User: The target is a helicase, or possibly one domain of it. Where does this antibody Fv sit, and what changes it?
Target sequence: MKKKVYRVRTQYIFEGVFEVVAESREDAQQKVIQNCGLVMGGNIHSTLPDEEVNWAFSTHPEVRTGRITIQEEQMK
Starting heavy and light chains: VH: EVKLVESGGDLVKPGGSLKLSCAASGFTFELSEMSWVRQTPDKRLEWVATITMGSGETYYPDSVKGRFTISRDNAKNTLYLQMSSLKSEDTAMYYCARIDAYSKRRKDYWGQGTTVTVSS VL: DIELTQSPSSLTVTAGEKVTMSCKSSQSLFSIYFNVDLLTWYQQKPGQPPKLLIYWASKRASGVPDRFTGSGSGRDFTLTISSVQAEDLAVYYCQNLVDYPWTFGAGTKLELK

A model of the two together, with the target as the first chain:
Amino acid sequence: MKKKVYRVRTQYIFEGVFEVVAESREDAQQKVIQNCGLVMGGNIHSTLPDEEVNWAFSTHPEVRTGRITIQEEQMK
Amino acid sequence: EVKLVESGGDLVKPGGSLKLSCAASGFTFELSEMSWVRQTPDKRLEWVATITMGSGETYYPDSVKGRFTISRDNAKNTLYLQMSSLKSEDTAMYYCARIDAYSKRRKDYWGQGTTVTVSS
Amino acid sequence: DIELTQSPSSLTVTAGEKVTMSCKSSQSLFSIYFNVDLLTWYQQKPGQPPKLLIYWASKRASGVPDRFTGSGSGRDFTLTISSVQAEDLAVYYCQNLVDYPWTFGAGTKLELK
Repeated sequence: MKKKVYRVRTQYIFEGVFEVVAESREDAQQKVIQNCGLVMGGNIHSTLPDEEVNWAFSTHPEVRTGRITIQEEQMK
Repeated sequence: EVKLVESGGDLVKPGGSLKLSCAASGFTFELSEMSWVRQTPDKRLEWVATITMGSGETYYPDSVKGRFTISRDNAKNTLYLQMSSLKSEDTAMYYCARIDAYSKRRKDYWGQGTTVTVSS
Repeated sequence: DIELTQSPSSLTVTAGEKVTMSCKSSQSLFSIYFNVDLLTWYQQKPGQPPKLLIYWASKRASGVPDRFTGSGSGRDFTLTISSVQAEDLAVYYCQNLVDYPWTFGAGTKLELK
């Protein structure tokens, strides 16, 4: 029944597609990198004009966990 | 024009096997999440399987898990459903669908369906 | 599994009437990842596959007339047709897309007198 504070390295991998209006493949990639992303709080977002972007993402991110450690207080 | 054309539906006996195909055109198949949905004779809709983009992860309800396998051949733009250990309750119209479950401007694409009948 | 209960199972109405139908979920359909309700409404006419009407509980798909309105959140959702027309004769299904399995309601059949 003893409760402790644990630190769990966690990744949430959201995969999907942005459709962007662009002049080239490189331009499209840069627009996604520079103008699209995930807003704080979990929403997909873009700063491109509304009519020049669409997207579709999987509703379930892949959740990966890594190293788990106990939060310890360091006393001197 | 987006097209989804199912094939391979047939009459089979309980315990039998069947493989459905869905030929896709008019969109980038490899970058699309694809699903099978069936409609039973009583008109109930049941989601059967989903495969994510690329060589994709697969998802199934308990009613078909272990008996059905969804797969895709991205080079042929073809979605498959391998069905085994078929039961009478698997009798349905099987639809191939592109369902973008979370999309800014969602547009579904559904085929016309292929009929599977499991009967003695 | 998320269960969706649609009511009523059928409706018979006169053209021009307002129609409402309900979809109630056993669990919240709110996505913690995307902050939207992932509830879908479909219309299905005889001999056709389901047609997307409403997604994210309230957003009309392209080409869907303004008379169709989706509302509600969490576990309780409503589809409203403000003035029913002859071409609206169909079965209407709700579907959960927030978690697997992607379950459907049993449908509400709309008939005209």

Expert: The site is mostly strands, including target F14 to V17, G42 to I44 and V53 to F57, with loops around D50 and S58 to P61. Numbering runs sequentially along each chain. Nothing here is measured in a lab: structures are predicted, and each effect is judged by how a model rates the interface.

User: What does heavy Y102L do? This CDR-H3 tyrosine rests against target I44 and W55, and its backbone hydrogen-bonds to F57.

Expert: The design is more likely to bind, by the model, and becomes the working design. Leucine keeps the backbone bond and now packs against F57, while light F34 and N35 gain contacts with target N43 and G42. A smaller side chain may let the neighbouring light loop settle closer.

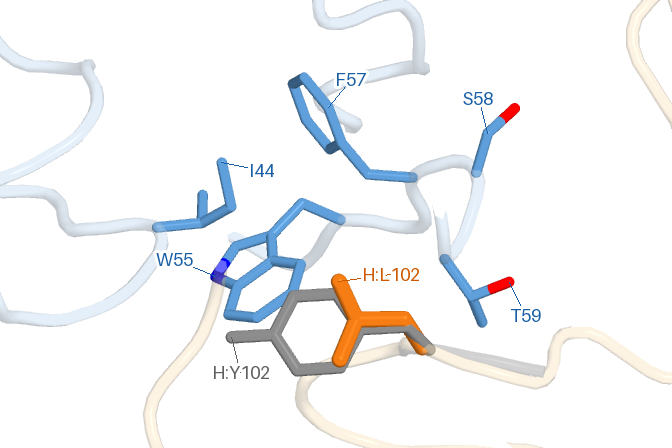
Heavy Y102L near target I44, W55 and F57, with the old side chain gray, the new one orange and target residues blue. Here and below, any dashes link polar atoms that lie close in one sampled model; the text counts only contacts that most of the models share.

User: What about heavy R105N? The arginine forms a salt bridge with target D50, hydrogen-bonds to the D50 and V53 backbones, and contacts N54.

Expert: It scores level with the working design and is not kept. Only the bond from its backbone to N54 remains, and heavy S103 loses its bond to target W55. The salt bridge seems dispensable, perhaps because heavy K104 also pairs with D50.

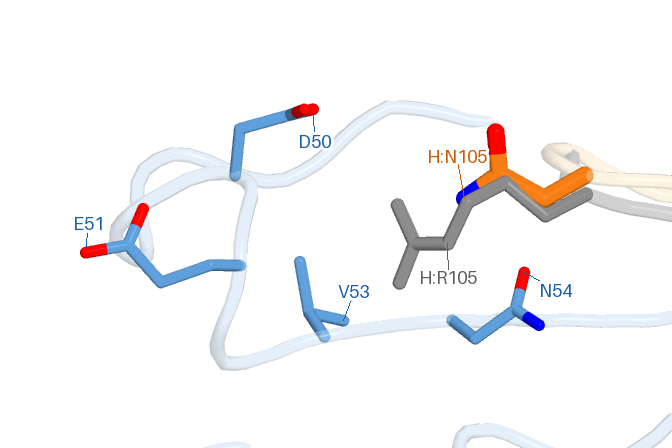
Heavy R105N beside target D50, V53 and N54.

User: Suppose light F34Q, V36L and L97F come together. F34 lies against target F14, L38, N43, I44 and T59, while V36 grazes N43 and L97 grazes T59.

Expert: That design scores below the working design and is dropped. The model cannot place it reliably. Losing a well-surrounded aromatic ring is a plausible cause, but the mutations cannot be separated.

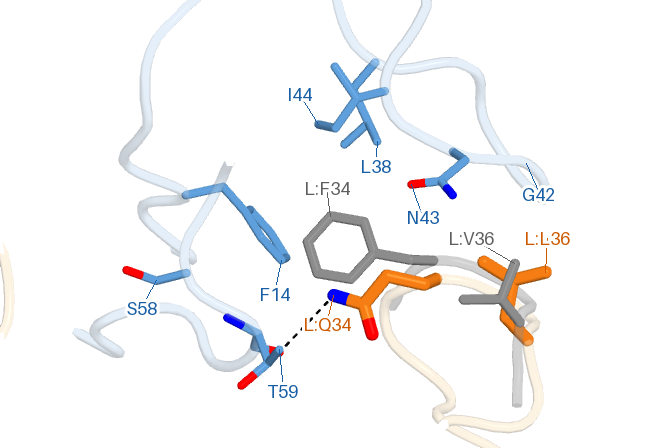
Light F34Q and V36L near target F14, N43 and I44.

User: And heavy R105L, putting leucine where arginine pairs with target D50?

Expert: The predicted chance of binding hardly moves, so arginine stays. Leucine keeps the backbone bond and packing with target N54, though heavy K104 stops packing there. Again the charge appears optional.

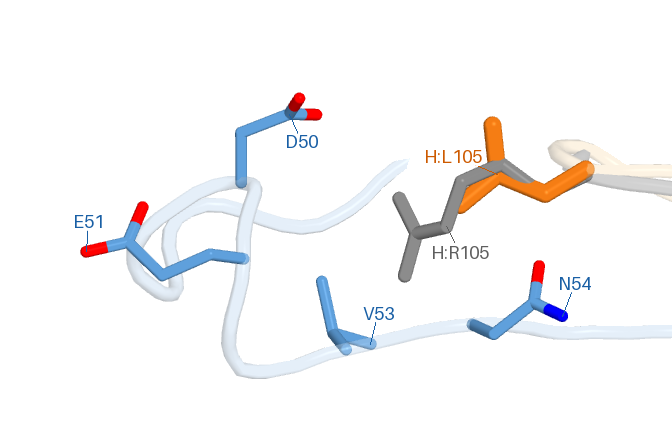
Heavy R105L beside target D50 and N54.

User: How about heavy S103D and R105I with light Y33I? S103 bonds to the target W55 backbone and touches A56, R105 pairs with D50, and Y33 meets Y12, F14 and P61.

Expert: By the model, this one is less likely to bind, and it is set aside. No dependable pose emerges. Aspartate may sit poorly beside a backbone carbonyl, though any of the mutations could contribute.

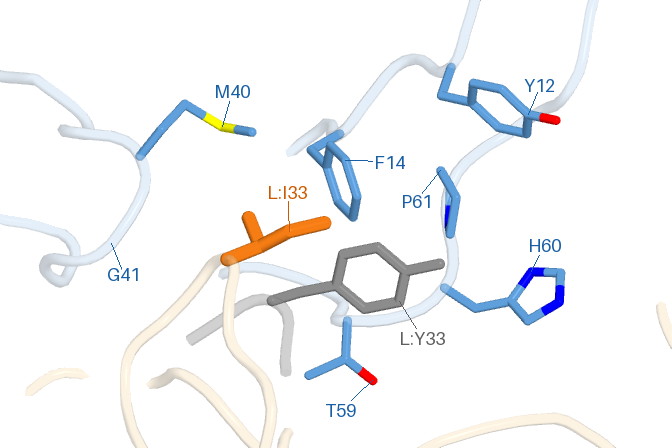
Light Y33I near target Y12, F14 and P61.

User: Take heavy S103K with light F34T and W56Q. The serine bonds to target W55, F34 covers the patch around F14 and I44, and W56 brushes N43.

Expert: This scores far below the working design and is discarded. With no trustworthy placement, the cause is uncertain. Lysine may crowd the serine's spot, and removing both aromatic rings gives up nonpolar surface.

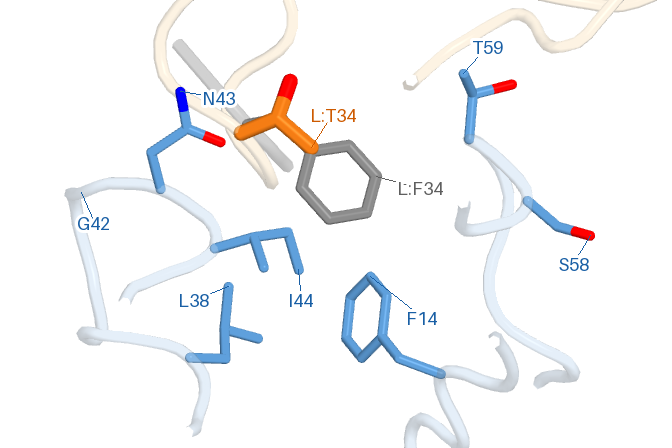
Light F34T near target F14, I44 and T59.

User: What happens with light Y33G, removing the ring that lies on target Y12, F14 and P61?

Expert: The score is about the same, and tyrosine stays. Glycine makes a backbone bond with target G41, and heavy L102 and light Y100 pick up T59 and H60. Light F34 and N35 lose some contacts, so gains may offset losses.

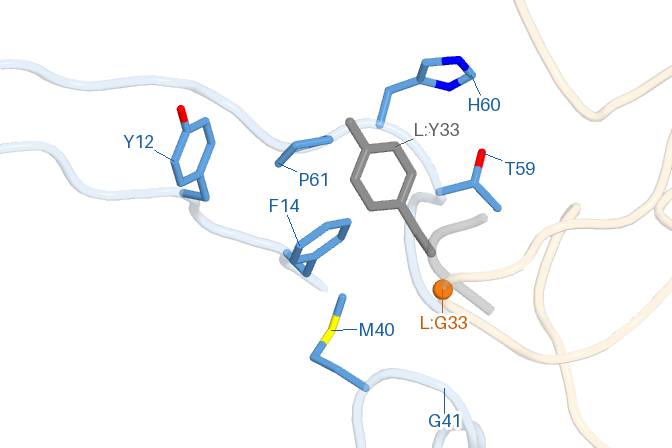
Light Y33G near target F14, G41 and P61.

User: And light F34N alone, at the ring touching target F14, L38, N43, I44 and T59?

Expert: Binding becomes less likely, by the model, so phenylalanine stays. There is no reliable pose to inspect, but this mutation isolates the position. A small polar amide probably cannot cover that largely nonpolar patch.

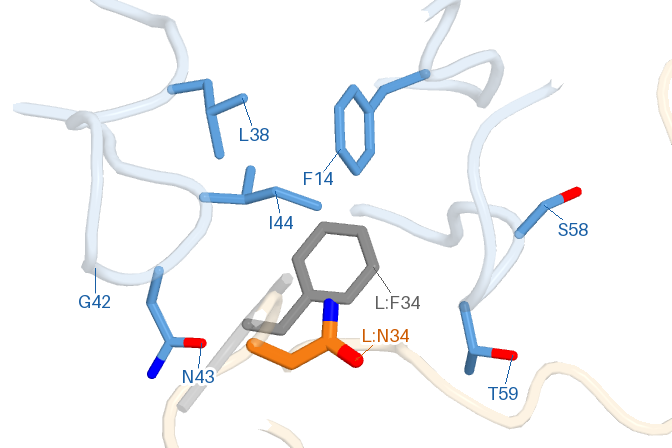
Light F34N among target F14, L38 and I44.

User: What of heavy E57R, D100E and L102Q? E57 sits near the like-charged target E62, D100 touches A56, and L102 packs and backbone-bonds with F57.

Expert: Together they score above the working design, and all are carried forward. R57 forms a salt bridge with target E62, and E100 still touches A56. Q102 keeps the F57 contacts, adds packing with W55 and T59, and hydrogen-bonds to N43, which light F34 releases. Turning repulsion into attraction and adding a polar partner for N43 both plausibly help, but neither is isolated.

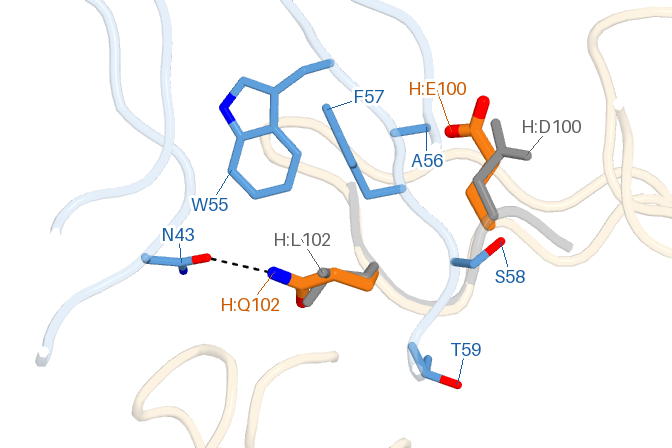
Heavy L102Q and D100E near target N43, A56 and F57.

User: Consider heavy R57Y with light Y33I and F34I. R57 pairs with target E62, Y33 lies on Y12, F14 and P61, and F34 on F14, L38, I44 and T59.

Expert: The model finds this much less likely to bind, and it is not adopted. Its placement is uncertain. Giving up the salt bridge and both light-chain rings may be too much at once.

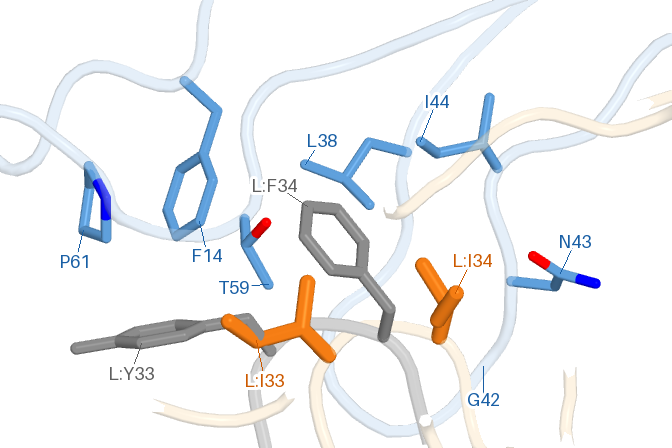
Light Y33I and F34I near target F14, I44 and P61.

User: Does heavy E33D matter? This CDR-H1 glutamate only skims target S58.

Expert: It makes no real difference to the score and is left out. Aspartate skims S58 too, so shortening a marginal contact probably changes little.

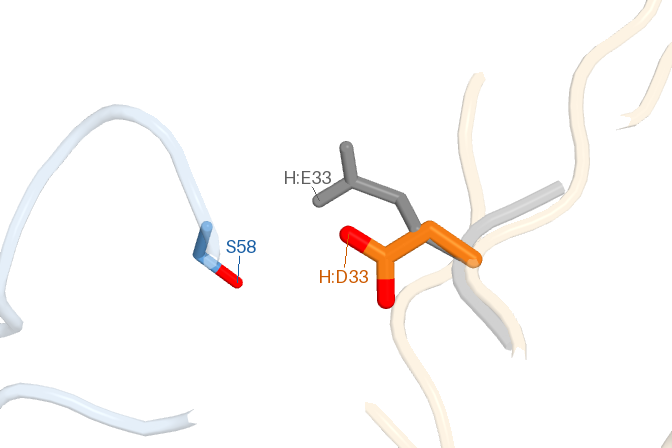
Heavy E33D beside target S58.

User: How do heavy S103A, light F34I and light D99S fare? S103 bonds to target W55, F34 packs around F14 and I44, and D99 lightly touches H60.

Expert: They score far below the working design and are dropped. Alanine touches A56 but loses the W55 bond. Isoleucine contacts N43 and I44 but not F14, L38 or T59, and S99 stays marginal. Heavy Q102 also loses its N43 bond and W55 packing. New contacts from heavy E33 and A101 to target T59 apparently do not compensate, though no single mutation can be blamed.

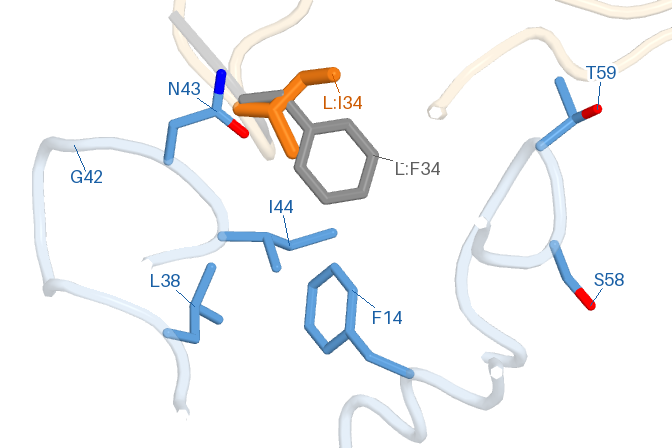
Light F34I near target F14, N43 and I44.

User: What about heavy S103P alone, where serine bonds to the target W55 backbone and touches A56?

Expert: Predicted binding is far less likely, so serine stays. The model settles on no clear pose. Proline has no hydroxyl and restricts the backbone, which may disturb the loop's pairing with the target strand.

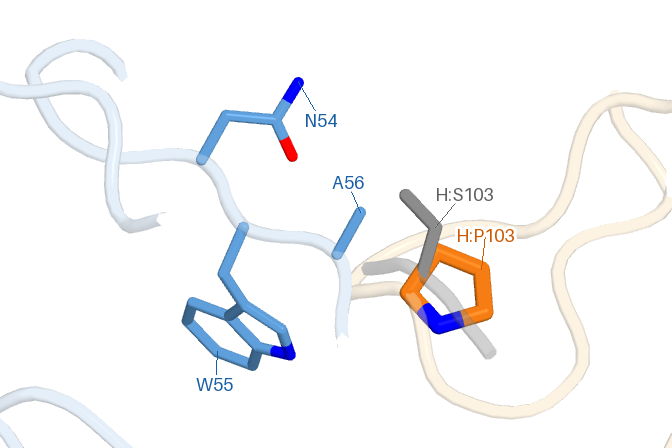
Heavy S103P beside target W55 and A56.

User: And heavy R105M, at the arginine contacting target D50, V53 and N54?

Expert: The design ties with the working design and is not kept. Methionine retains the packing and backbone bond with N54. That bond is shared with asparagine and leucine, suggesting the main chain matters more here than the side chain.

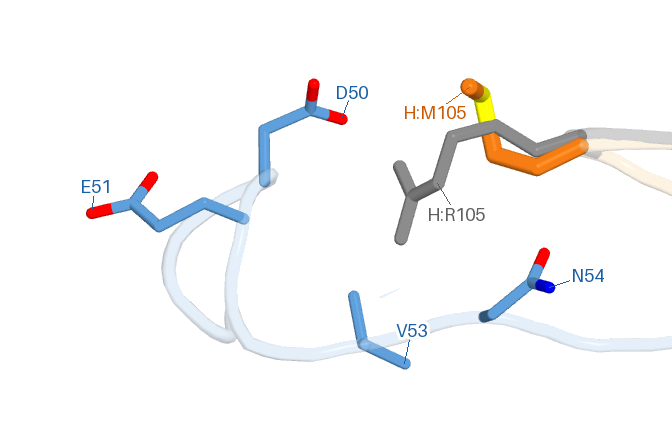
Heavy R105M beside target D50 and N54.

User: What does heavy G54K do? This CDR-H2 glycine has no lasting target contact.

Expert: The score is essentially unchanged, and glycine stays. Lysine finds no stable partner either, although heavy K104 regains packing with target N54. An unpaired charge seems to add little.

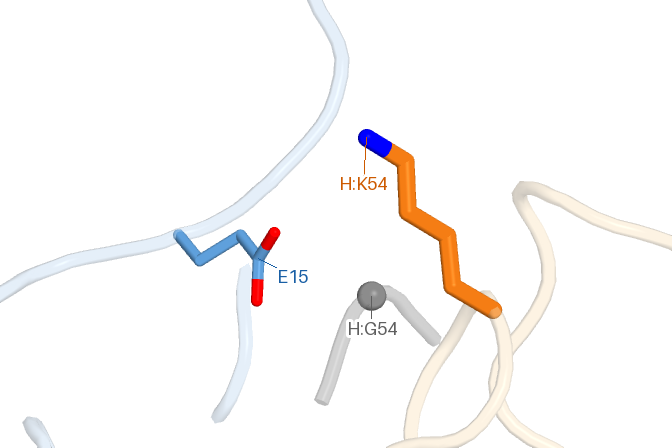
Heavy G54K near target E15.

User: How about heavy S103L, replacing the serine that bonds to target W55 and touches A56?

Expert: It falls far below the working design and is discarded. Leucine still touches A56, but the hydrogen bond goes, and heavy Q102 and light W56 both lose their packing on W55. Gains at target N43 and H60 do not make up for this. The spot probably needs a small hydrogen-bond donor.

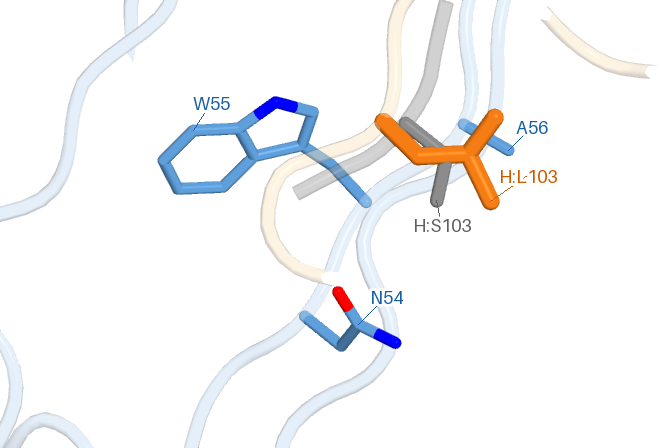
Heavy S103L beside target W55 and A56.

User: And heavy K107R? This CDR-H3 lysine makes no consistent contact with the target.

Expert: By the model it is more likely to bind, and it becomes the working design. Arginine forms a salt bridge with target E19. Heavy K104 also packs on N54 again, while light N35 loses packing on G41. Since the charge is unchanged, arginine's longer reach and broader tip are the likely explanation.

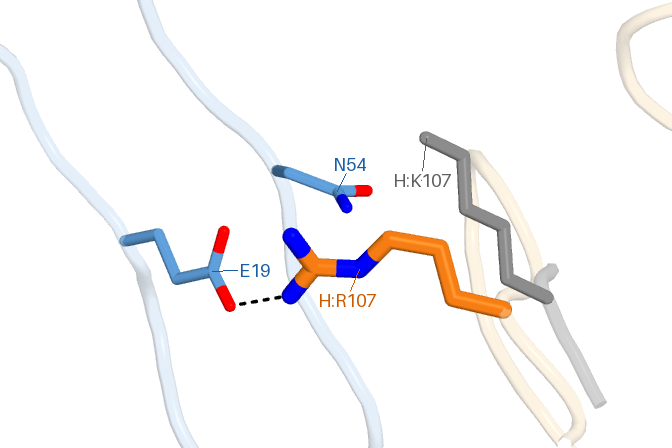
Heavy K107R near target E19 and N54.

User: What about light L38F, where leucine rests on target T59?

Expert: It scores on a par with the working design, so leucine stays. Phenylalanine rests on T59 as well, and its extra bulk appears to find nothing more.

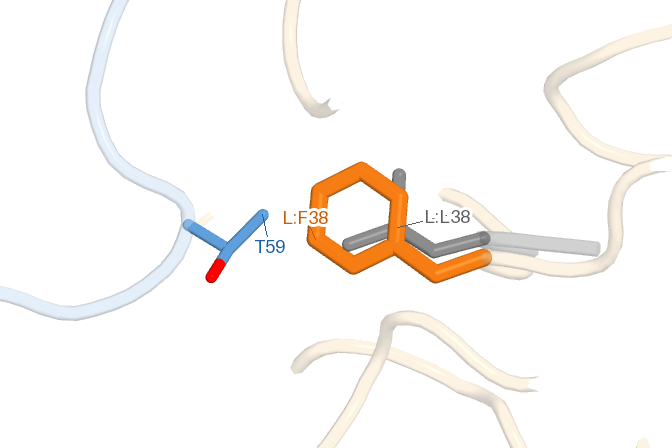
Light L38F beside target T59.

User: Which design is best overall?

Expert: The one with heavy E57R, D100E, Y102Q and K107R and the original light chain. It scores far above the start, though its predicted interface is only moderately confident.
Final sequences: VH: EVKLVESGGDLVKPGGSLKLSCAASGFTFELSEMSWVRQTPDKRLEWVATITMGSGRTYYPDSVKGRFTISRDNAKNTLYLQMSSLKSEDTAMYYCARIEAQSKRRRDYWGQGTTVTVSS VL: DIELTQSPSSLTVTAGEKVTMSCKSSQSLFSIYFNVDLLTWYQQKPGQPPKLLIYWASKRASGVPDRFTGSGSGRDFTLTISSVQAEDLAVYYCQNLVDYPWTFGAGTKLELK

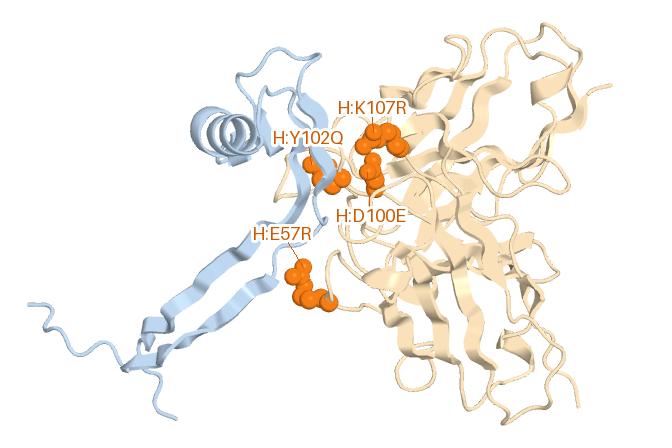
The final complex, with the target pale blue, the binder pale orange and side chains that differ from the start as orange spheres.

User: So what does this target want from a binder?

Expert: The predictions favor a CDR-H3 that pairs with the target strand, using the backbones of heavy Q102, K104 and R105 to bond with F57, W55 and N54. Heavy 103 is best as serine, bonding to the W55 backbone. At heavy 102, leucine is favored over tyrosine, and glutamine, tested only alongside other mutations, also reaches target N43.

They also favor light F34 covering target F14, L38 and I44, and positive side chains that reach target acids: heavy R107 at E19 and probably heavy R57 at E62. Heavy K104 at D50 and heavy M53 along E15 to V17 contribute contacts, but neither is varied.

Heavy 105 tolerates several uncharged residues, and light 33 tolerates glycine. The predictions argue against proline or leucine at heavy 103, a small polar residue at light 34 and, less certainly, an acid facing target E62.